Changing a minibinder against a Bacillaceae RNA polymerase

The target is a DNA-directed RNA polymerase from Bacillaceae.

Target sequence: MYYQINGLKDIHKLLTNERKIGGVIEVNTLRLQTGEVYENAIITHIDLLGSSIYAFGFVTEDLQNIIVNINELSLLQEPKHKKVCEVNNQAYKTTKTKAKIKYLKRLVDLNKDSMNPIFLEELKMIIEDIGFSTIKNEINTSIIDLENRTYSIA

Starting binder sequence: MTYEEAREKIAKLLEVEDDNQDKKAMKEVVREYFGIDISDKELDTMIEIAKGPDNGGADTFLSDVDKLQ

Predicted starting complex, target first:
């Protein structure tokens, strides 16, 4: 599911609900007051003091983690809630996809002979996030058959 | 037991590495709060998810157990 982003509070809400919502927040252009421009930045966190935003964190196309005071943020152009497979930041997409594949492999190993509904729900979320074709190329097809049989029965 | 009590106990147990006593304690929290028994495989899956890359923690653990009902 995709969520609309109309302000920094929407970004904060999405970040605090990341497990339930999935996906990431990518900004076409992030500009600092000092003139630095970052294309395809991934927003990682917003720090609050009480109800006030005071710091902002993002990852660059070179996978640098940058934290700035909110007063240094000039603009965010086209912030969008995206699935990992839809991210334009290629280095981030590759790194996050590999991490999710490793995580999925551990879950599969734990659930080889199980009809665990929690595993099946998590598998669905991972497939949706990193894409079926990515999983098909990296994971045993028996996982895919189990997920398909579950949805066919339902 | 209250939700906050269950959450705090689960959160502490998730911080401690793989011990049969920790898993037994987690099952006791689940039995006390939800009134159900979960298998070792179910517990292992929910622990792995709660510690997963999206940092779900104790809230995710308890939500996932609730879904088993």
């Amino acid at each position: 599911m995709y969520y609309q982003i109309n302000g920094l509070k929407d970004i904060h809400k999405l970040l605090t609900n990341e497990r339930k919502i999935g996906g990431v927040i990518e900004v076409n252009t992030l500009r600092l007051q000092t003139g630095e421009v970052y294309e395809n930045a991934i927003i990682t966190h917003i720090d609050l003091l009480g109800s006030s935003i005071y710091a902002f964190g993002f990852v660059t196309e070179d996978l640098q983690n940058i934290i700035v005071n909110i007063n240094e943020l000039s603009l965010l152009q086209e912030p969008k809630h995206k699935k990992v497979c839809e991210v334009n930041n290629q280095a981030y997409k590759t790194t996050k996809t590999k991490a999710k594949i490793k995580y999925l492999k551990r879950l599969v190993d734990l659930n080889k002979d199980s009809m665990n509904p929690i595993f099946l729900e998590e598998l669905k979320m991972i497939i949706e996030d990193i894409g079926f074709s990515t999983i098909k190329n990296e994971i045993n097809t028996s996982i895919i058959d189990l997920e398909n049989r579950t949805y066919s029965i339902a | 037991m209250t939700y906050e009590e269950a959450r705090e106990k689960i959160a502490k147990l998730l911080e401690v590495e793989d011990d049969n006593q920790d898993k037994k304690a987690m099952k006791e929290v689940v039995r006390e709060y939800f009134g159900i028994d979960i298998s070792d495989k179910e517990l292992d899956t929910m622990i792995e998810i709660a510690k997963g890359p999206d940092n779900g923690g104790a809230d995710t653990f308890l939500s996932d157990v609730d879904k088993l009902q």

Nothing here is measured in the laboratory: all structures and effects on binding are computed predictions.

Step 1. Problem: What do P53N, in a binder loop, and D64Q, in helix 4, do to the starting design? Solution: The pair is predicted to be deleterious. Pro53 rests against the target's Tyr103, which Asn53 only grazes. Neutral Gln64 still meets target Ile118 but lacks Asp64's salt bridge to target Arg19. Either loss could matter, and the start remains the working design.

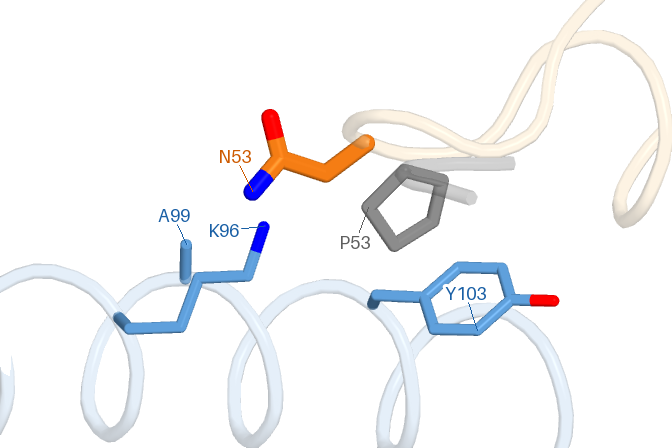
P53N beside target Lys96, Ala99 and Tyr103, with the old side chain gray, the new one orange and target residues blue. Here and below, any dashes link polar atoms that lie close in one sampled model; the text counts only contacts that most of the models share.

Step 2. Problem: How does the binder fare with E42L, E48K and I49K in helix 3, plus D54G in the loop? Solution: The set is predicted to diminish binding greatly. No reliable bound arrangement emerges. Glu48 originally pairs with target Arg106 and Ile49 lies against target Leu107, so lysines there may bring repulsion and bury charge.

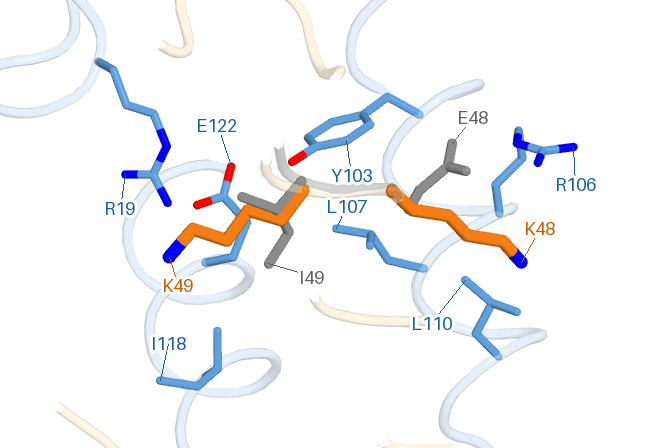
I49K and E48K, laid onto the earlier pose, near target Arg106, Leu107, Leu110 and Glu122.

Step 3. Problem: What about P53D alone? Solution: This change is predicted to be damaging. Asp53 gives up proline's contact with target Tyr103 and hardly reaches target Arg19, while the binder's neighboring Asp54 loses its salt bridge to target Lys100.

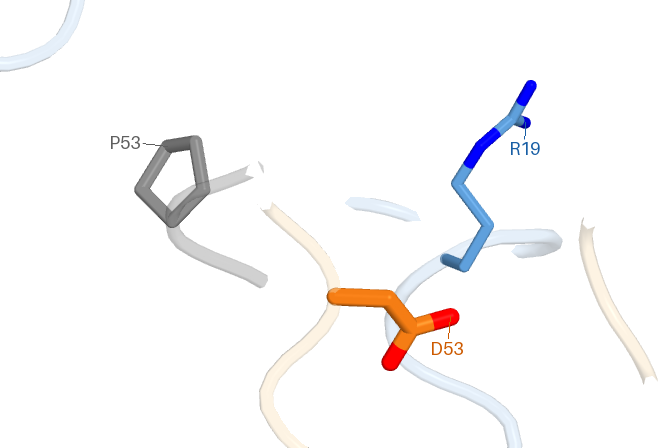
P53D near target Arg19, with the old binder laid onto the new pose.

Step 4. Problem: What follows from T45N in helix 3? Solution: It is predicted to diminish binding. Asn45 keeps the hydrogen bond to target Asn111 but leans on the target's Leu110 instead of Phe119. Binder Leu68 also leaves target Pro117 and Ile118, so lost nonpolar contact may outweigh the gains elsewhere.

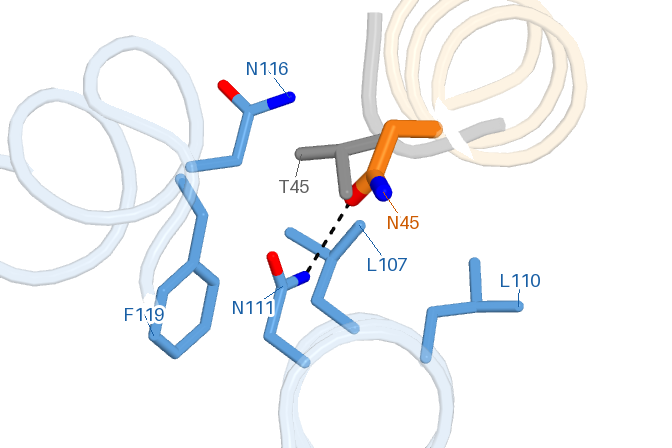
T45N among target Leu110, Asn111 and Phe119.

Step 5. Problem: What does E48F, also in helix 3, do? Solution: It is predicted to be beneficial and enters the working design. Phe48 forfeits the salt bridge to target Arg106, yet still lies against the target's Arg106, Leu107 and Leu110 and adds Tyr103. This largely nonpolar patch seems to suit a ring better than a charge.

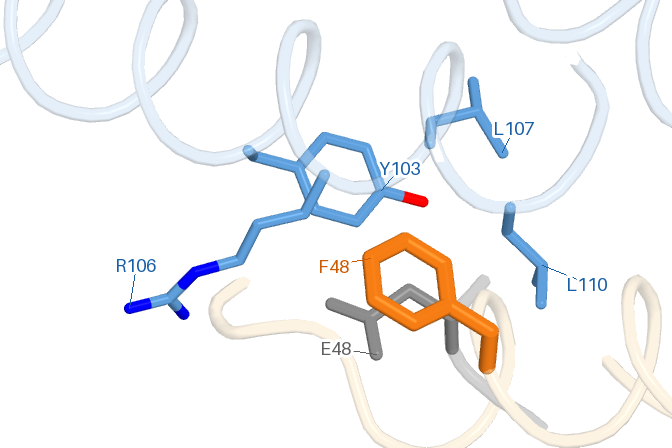
E48F beside target Tyr103, Arg106, Leu107 and Leu110.

Step 6. Problem: How does T45N fare with Phe48 present? Solution: Here it is predicted to be strongly deleterious. Thr45 hydrogen bonds to target Asn111 and Asn116 and touches target Ile118 and Phe119, whereas Asn45 retains only the Asn111 bond. The binder shifts, and its Asp64 loses the salt bridge to target Arg19.

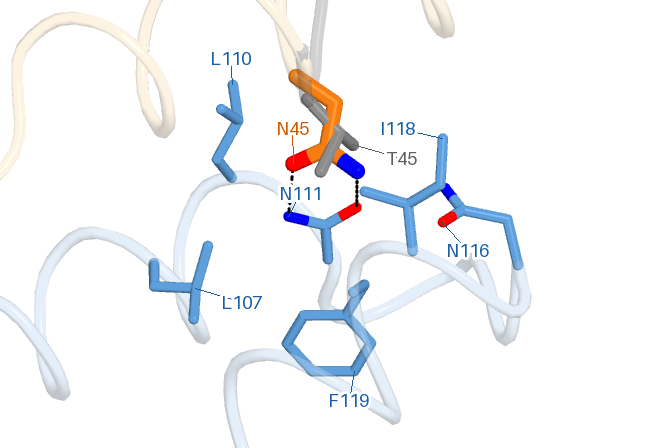
T45N among target Asn111, Asn116, Ile118 and Phe119.

Step 7. Problem: What happens with G52D, at the end of helix 3, together with P53D? Solution: The pair is predicted to boost binding and is carried forward. Gly52 only brushes target Tyr103, but Asp52 sits against it and forms a salt bridge with target Arg19, which Asp53 also touches. Given step 3, Asp52 is the likelier source of the gain, though it is never tested alone.

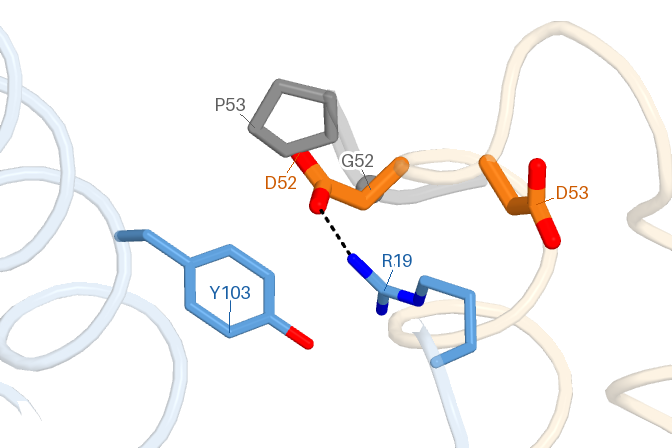
G52D and P53D beside target Arg19 and Tyr103.

Step 8. Problem: What comes of K41F and I49V in helix 3 with T60D and S63A in helix 4? Solution: Together they are predicted to be very damaging. Phe41 and Val49 keep their predecessors' partners, and Ala63 loses only a faint contact. Asp60 gains a salt bridge to target Arg19 while binder Asp52 and Asp53 lose hold of it, suggesting that the acids compete for one arginine.

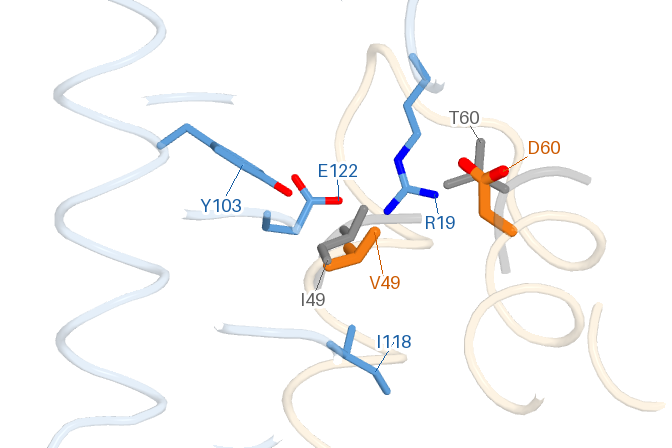
I49V and T60D near target Arg19, Tyr103, Ile118 and Glu122.

Step 9. Problem: How do K41S and D52L in helix 3 combine with S63E and K67G in helix 4? Solution: They are predicted to diminish binding sharply. Ser41 gains hydrogen bonds to target Ser114 and Asn116, and Glu63 meets target Lys20. However, Leu52 cannot form the salt bridge to target Arg19, and Gly67 abandons target Ile118 and Glu121. Glycine may also loosen the helix.

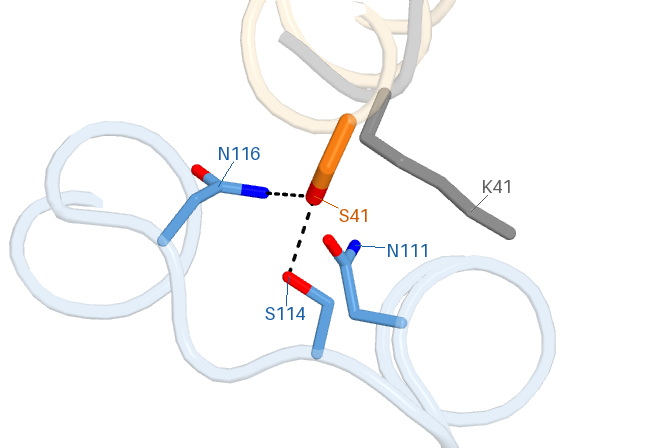
K41S beside target Asn111, Ser114 and Asn116.

Step 10. Problem: What about K41F, M46V and F48L in helix 3, with D53S in the loop? Solution: This set is predicted to be highly deleterious. Phe41 broadens its contacts, and Val46 and Leu48 keep the same partners with smaller side chains. Ser53 leaves target Arg19, and binder Asp52 loses its salt bridge there. Thinner packing and the released arginine may both contribute.

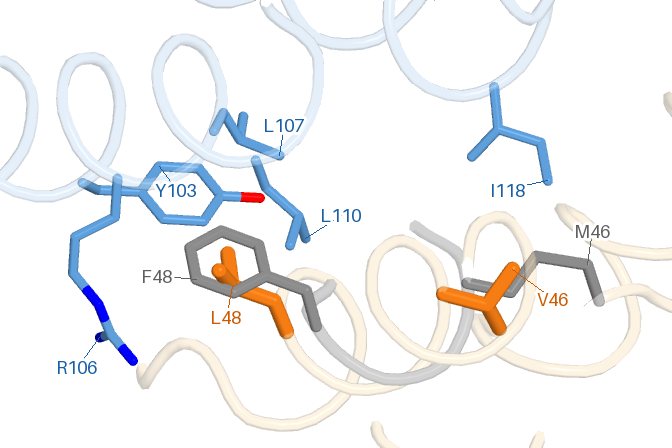
F48L and M46V near target Tyr103, Arg106, Leu107, Leu110 and Ile118.

Step 11. Problem: What do E42H, T45I, F48Q and I49R do along helix 3? Solution: They are predicted to be severely damaging. The binder cannot be placed with confidence, so its new contacts are unknown. Plausible costs include losing Thr45's hydrogen bonds to target Asn111 and Asn116 and removing Phe48's ring from its patch.

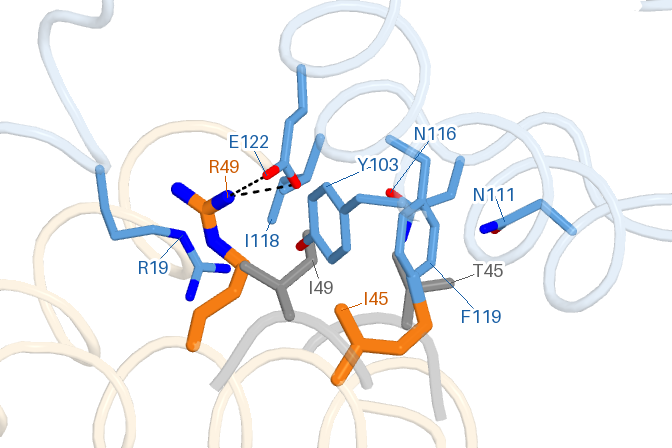
T45I and I49R with target Asn111, Asn116, Ile118, Phe119 and Glu122.

Step 12. Problem: How does D64Y in helix 4 fare? Solution: The change is predicted to diminish binding. Tyr64 keeps the contact with target Ile118 and adds a hydrogen bond to target Glu122, while binder Lys67 slips off Ile118. These contacts do not clearly explain the result.

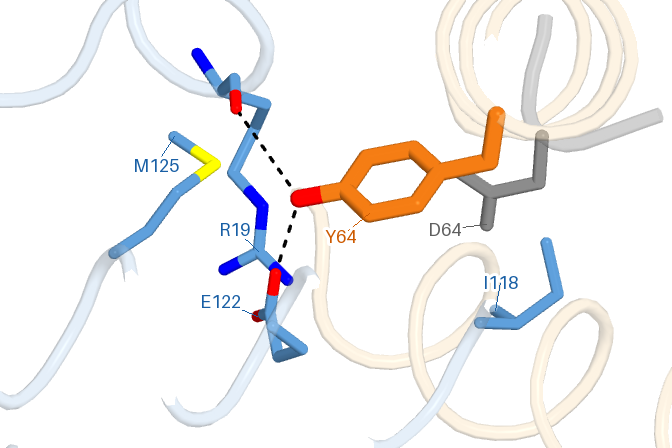
D64Y near target Arg19, Ile118, Glu122 and Met125.

Step 13. Problem: What results from N20P in helix 2, K41N and T45N in helix 3, and K67L in helix 4? Solution: The combination is predicted to be advantageous, and all four join the working design. Where Lys41 simply touches target Ser114, Asn41 hydrogen bonds to the target's Ser114, Asn116 and Leu110 backbone. Leu67 keeps lysine's contacts with target Ile118 and Glu121, and Pro20 makes no lasting contact. Asn45 holds target Asn111 and Ile118 but loses Asn116 and Phe119. Since T45N alone is twice predicted to be deleterious, its companions probably compensate.

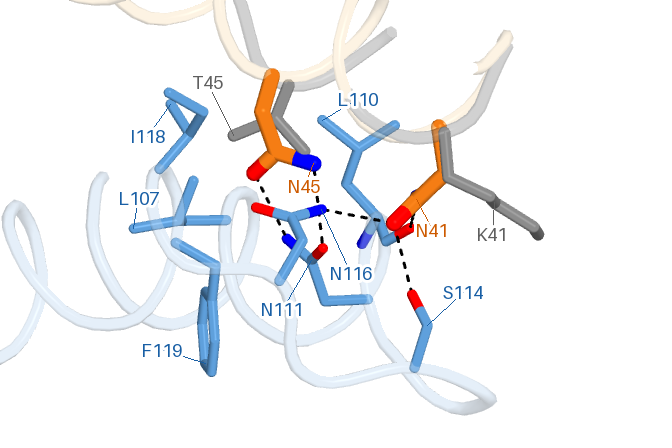
T45N and K41N among target Leu110, Asn111, Ser114 and Asn116.

Step 14. Problem: What is the effect of E42S and N45L in helix 3? Solution: The pair is predicted to be neutral and is not kept. Ser42 turns a simple contact with target Asn116 into a hydrogen bond. Leu45 trades its bond to target Asn111 for wider packing that includes target Leu107 and Phe119, while binder Asn41 swaps its hydrogen bonds for one to the target's Lys112 backbone. Gains and losses appear to cancel.

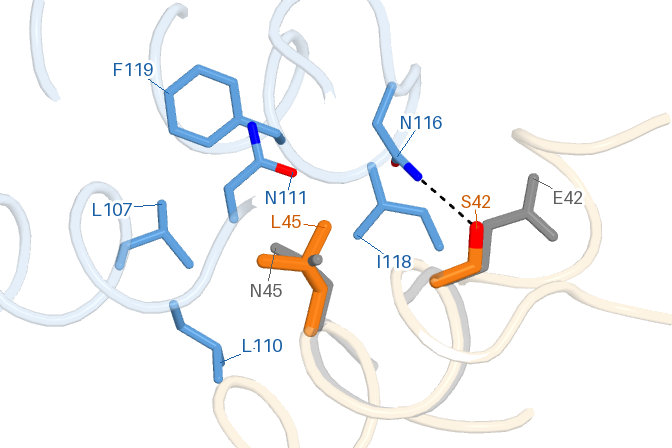
N45L and E42S near target Leu107, Asn111, Asn116 and Phe119.

Step 15. Problem: What does L68A do in helix 4? Solution: This single change is predicted to be strongly deleterious. Leu68 covers target Pro117 and Ile118, whereas Ala68 scarcely reaches Ile118. The site evidently favors a larger nonpolar side chain.

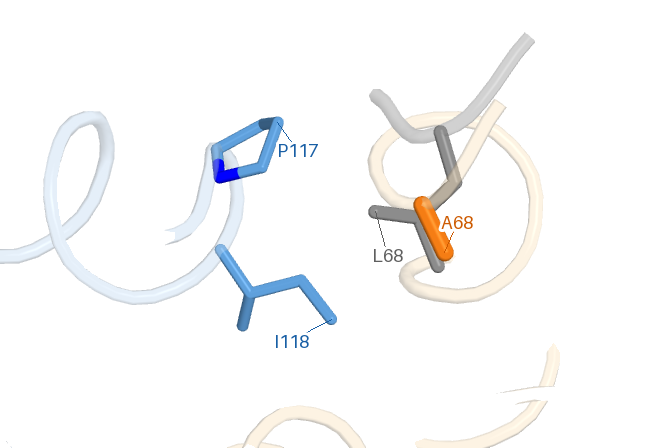
L68A beside target Pro117 and Ile118.

Step 16. Problem: How do N41E in helix 3 and L67Y in helix 4 fare? Solution: They are predicted to be damaging. Glu41 loses asparagine's hydrogen bonds and only skims target Ser114 and Asn116. Tyr67 keeps target Glu121 but leaves Ile118. Either change could be responsible.

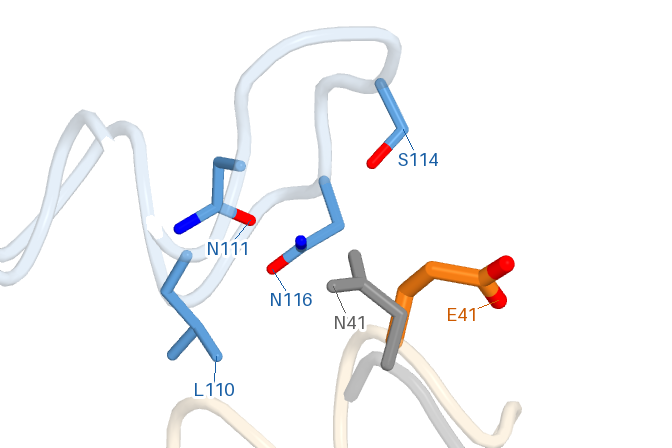
N41E near target Leu110, Asn111, Ser114 and Asn116.

Step 17. Problem: What happens with E42F and D52E in helix 3, D53H in the loop and L67F in helix 4? Solution: The set is predicted to diminish binding greatly. Glu52 keeps the charge but not the salt bridge to target Arg19, and His53 turns from that arginine to target Glu18. Both new phenylalanines lie on target Pro117 and Ile118, and binder Leu68 loses those contacts, perhaps through crowding.

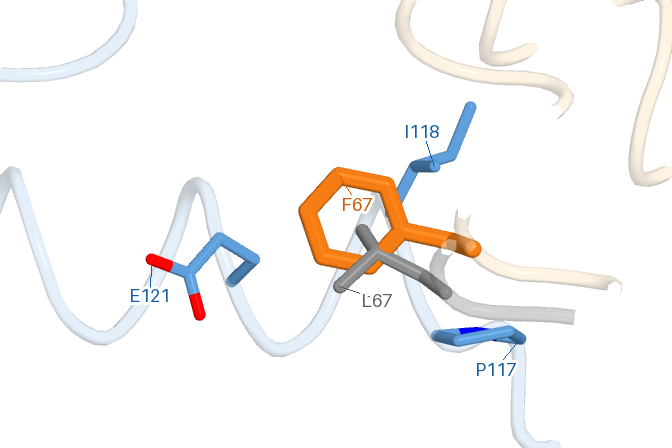
L67F beside target Pro117, Ile118 and Glu121.

The best design comes from step 13. It carries N20P, K41N, T45N, E48F, G52D, P53D and K67L, and is predicted to bind far better than the start, with a confidently modelled interface.

Final binder sequence: MTYEEAREKIAKLLEVEDDPQDKKAMKEVVREYFGIDISDNELDNMIFIAKDDDNGGADTFLSDVDLLQ

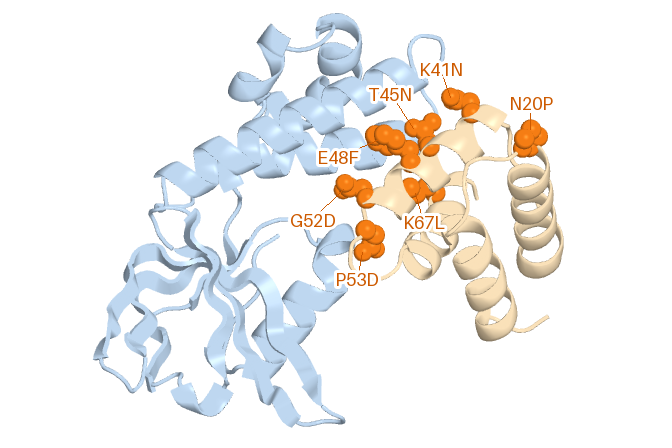
The whole final complex, with the target pale blue, the binder pale orange and side chains that differ from the start as orange spheres.

Against this target, the predictions favor two nonpolar anchors: an aromatic ring at binder position 48 on the target's Tyr103, Arg106, Leu107 and Leu110, and a leucine at 68 on its Pro117 and Ile118. They also favor aspartates at binder positions 52 and 53 facing target Arg19, an asparagine at 41 bonding to the target's Ser114 and Asn116 loop, and a leucine at 67, though these preferences rest on combined changes. Binder position 45 depends on context, accepting asparagine or leucine here only alongside other changes. The predictions argue against shortening or crowding binder Leu68, and against combinations that put positive charge at binder positions 48 or 49 or break the salt bridge between binder Asp52 and target Arg19.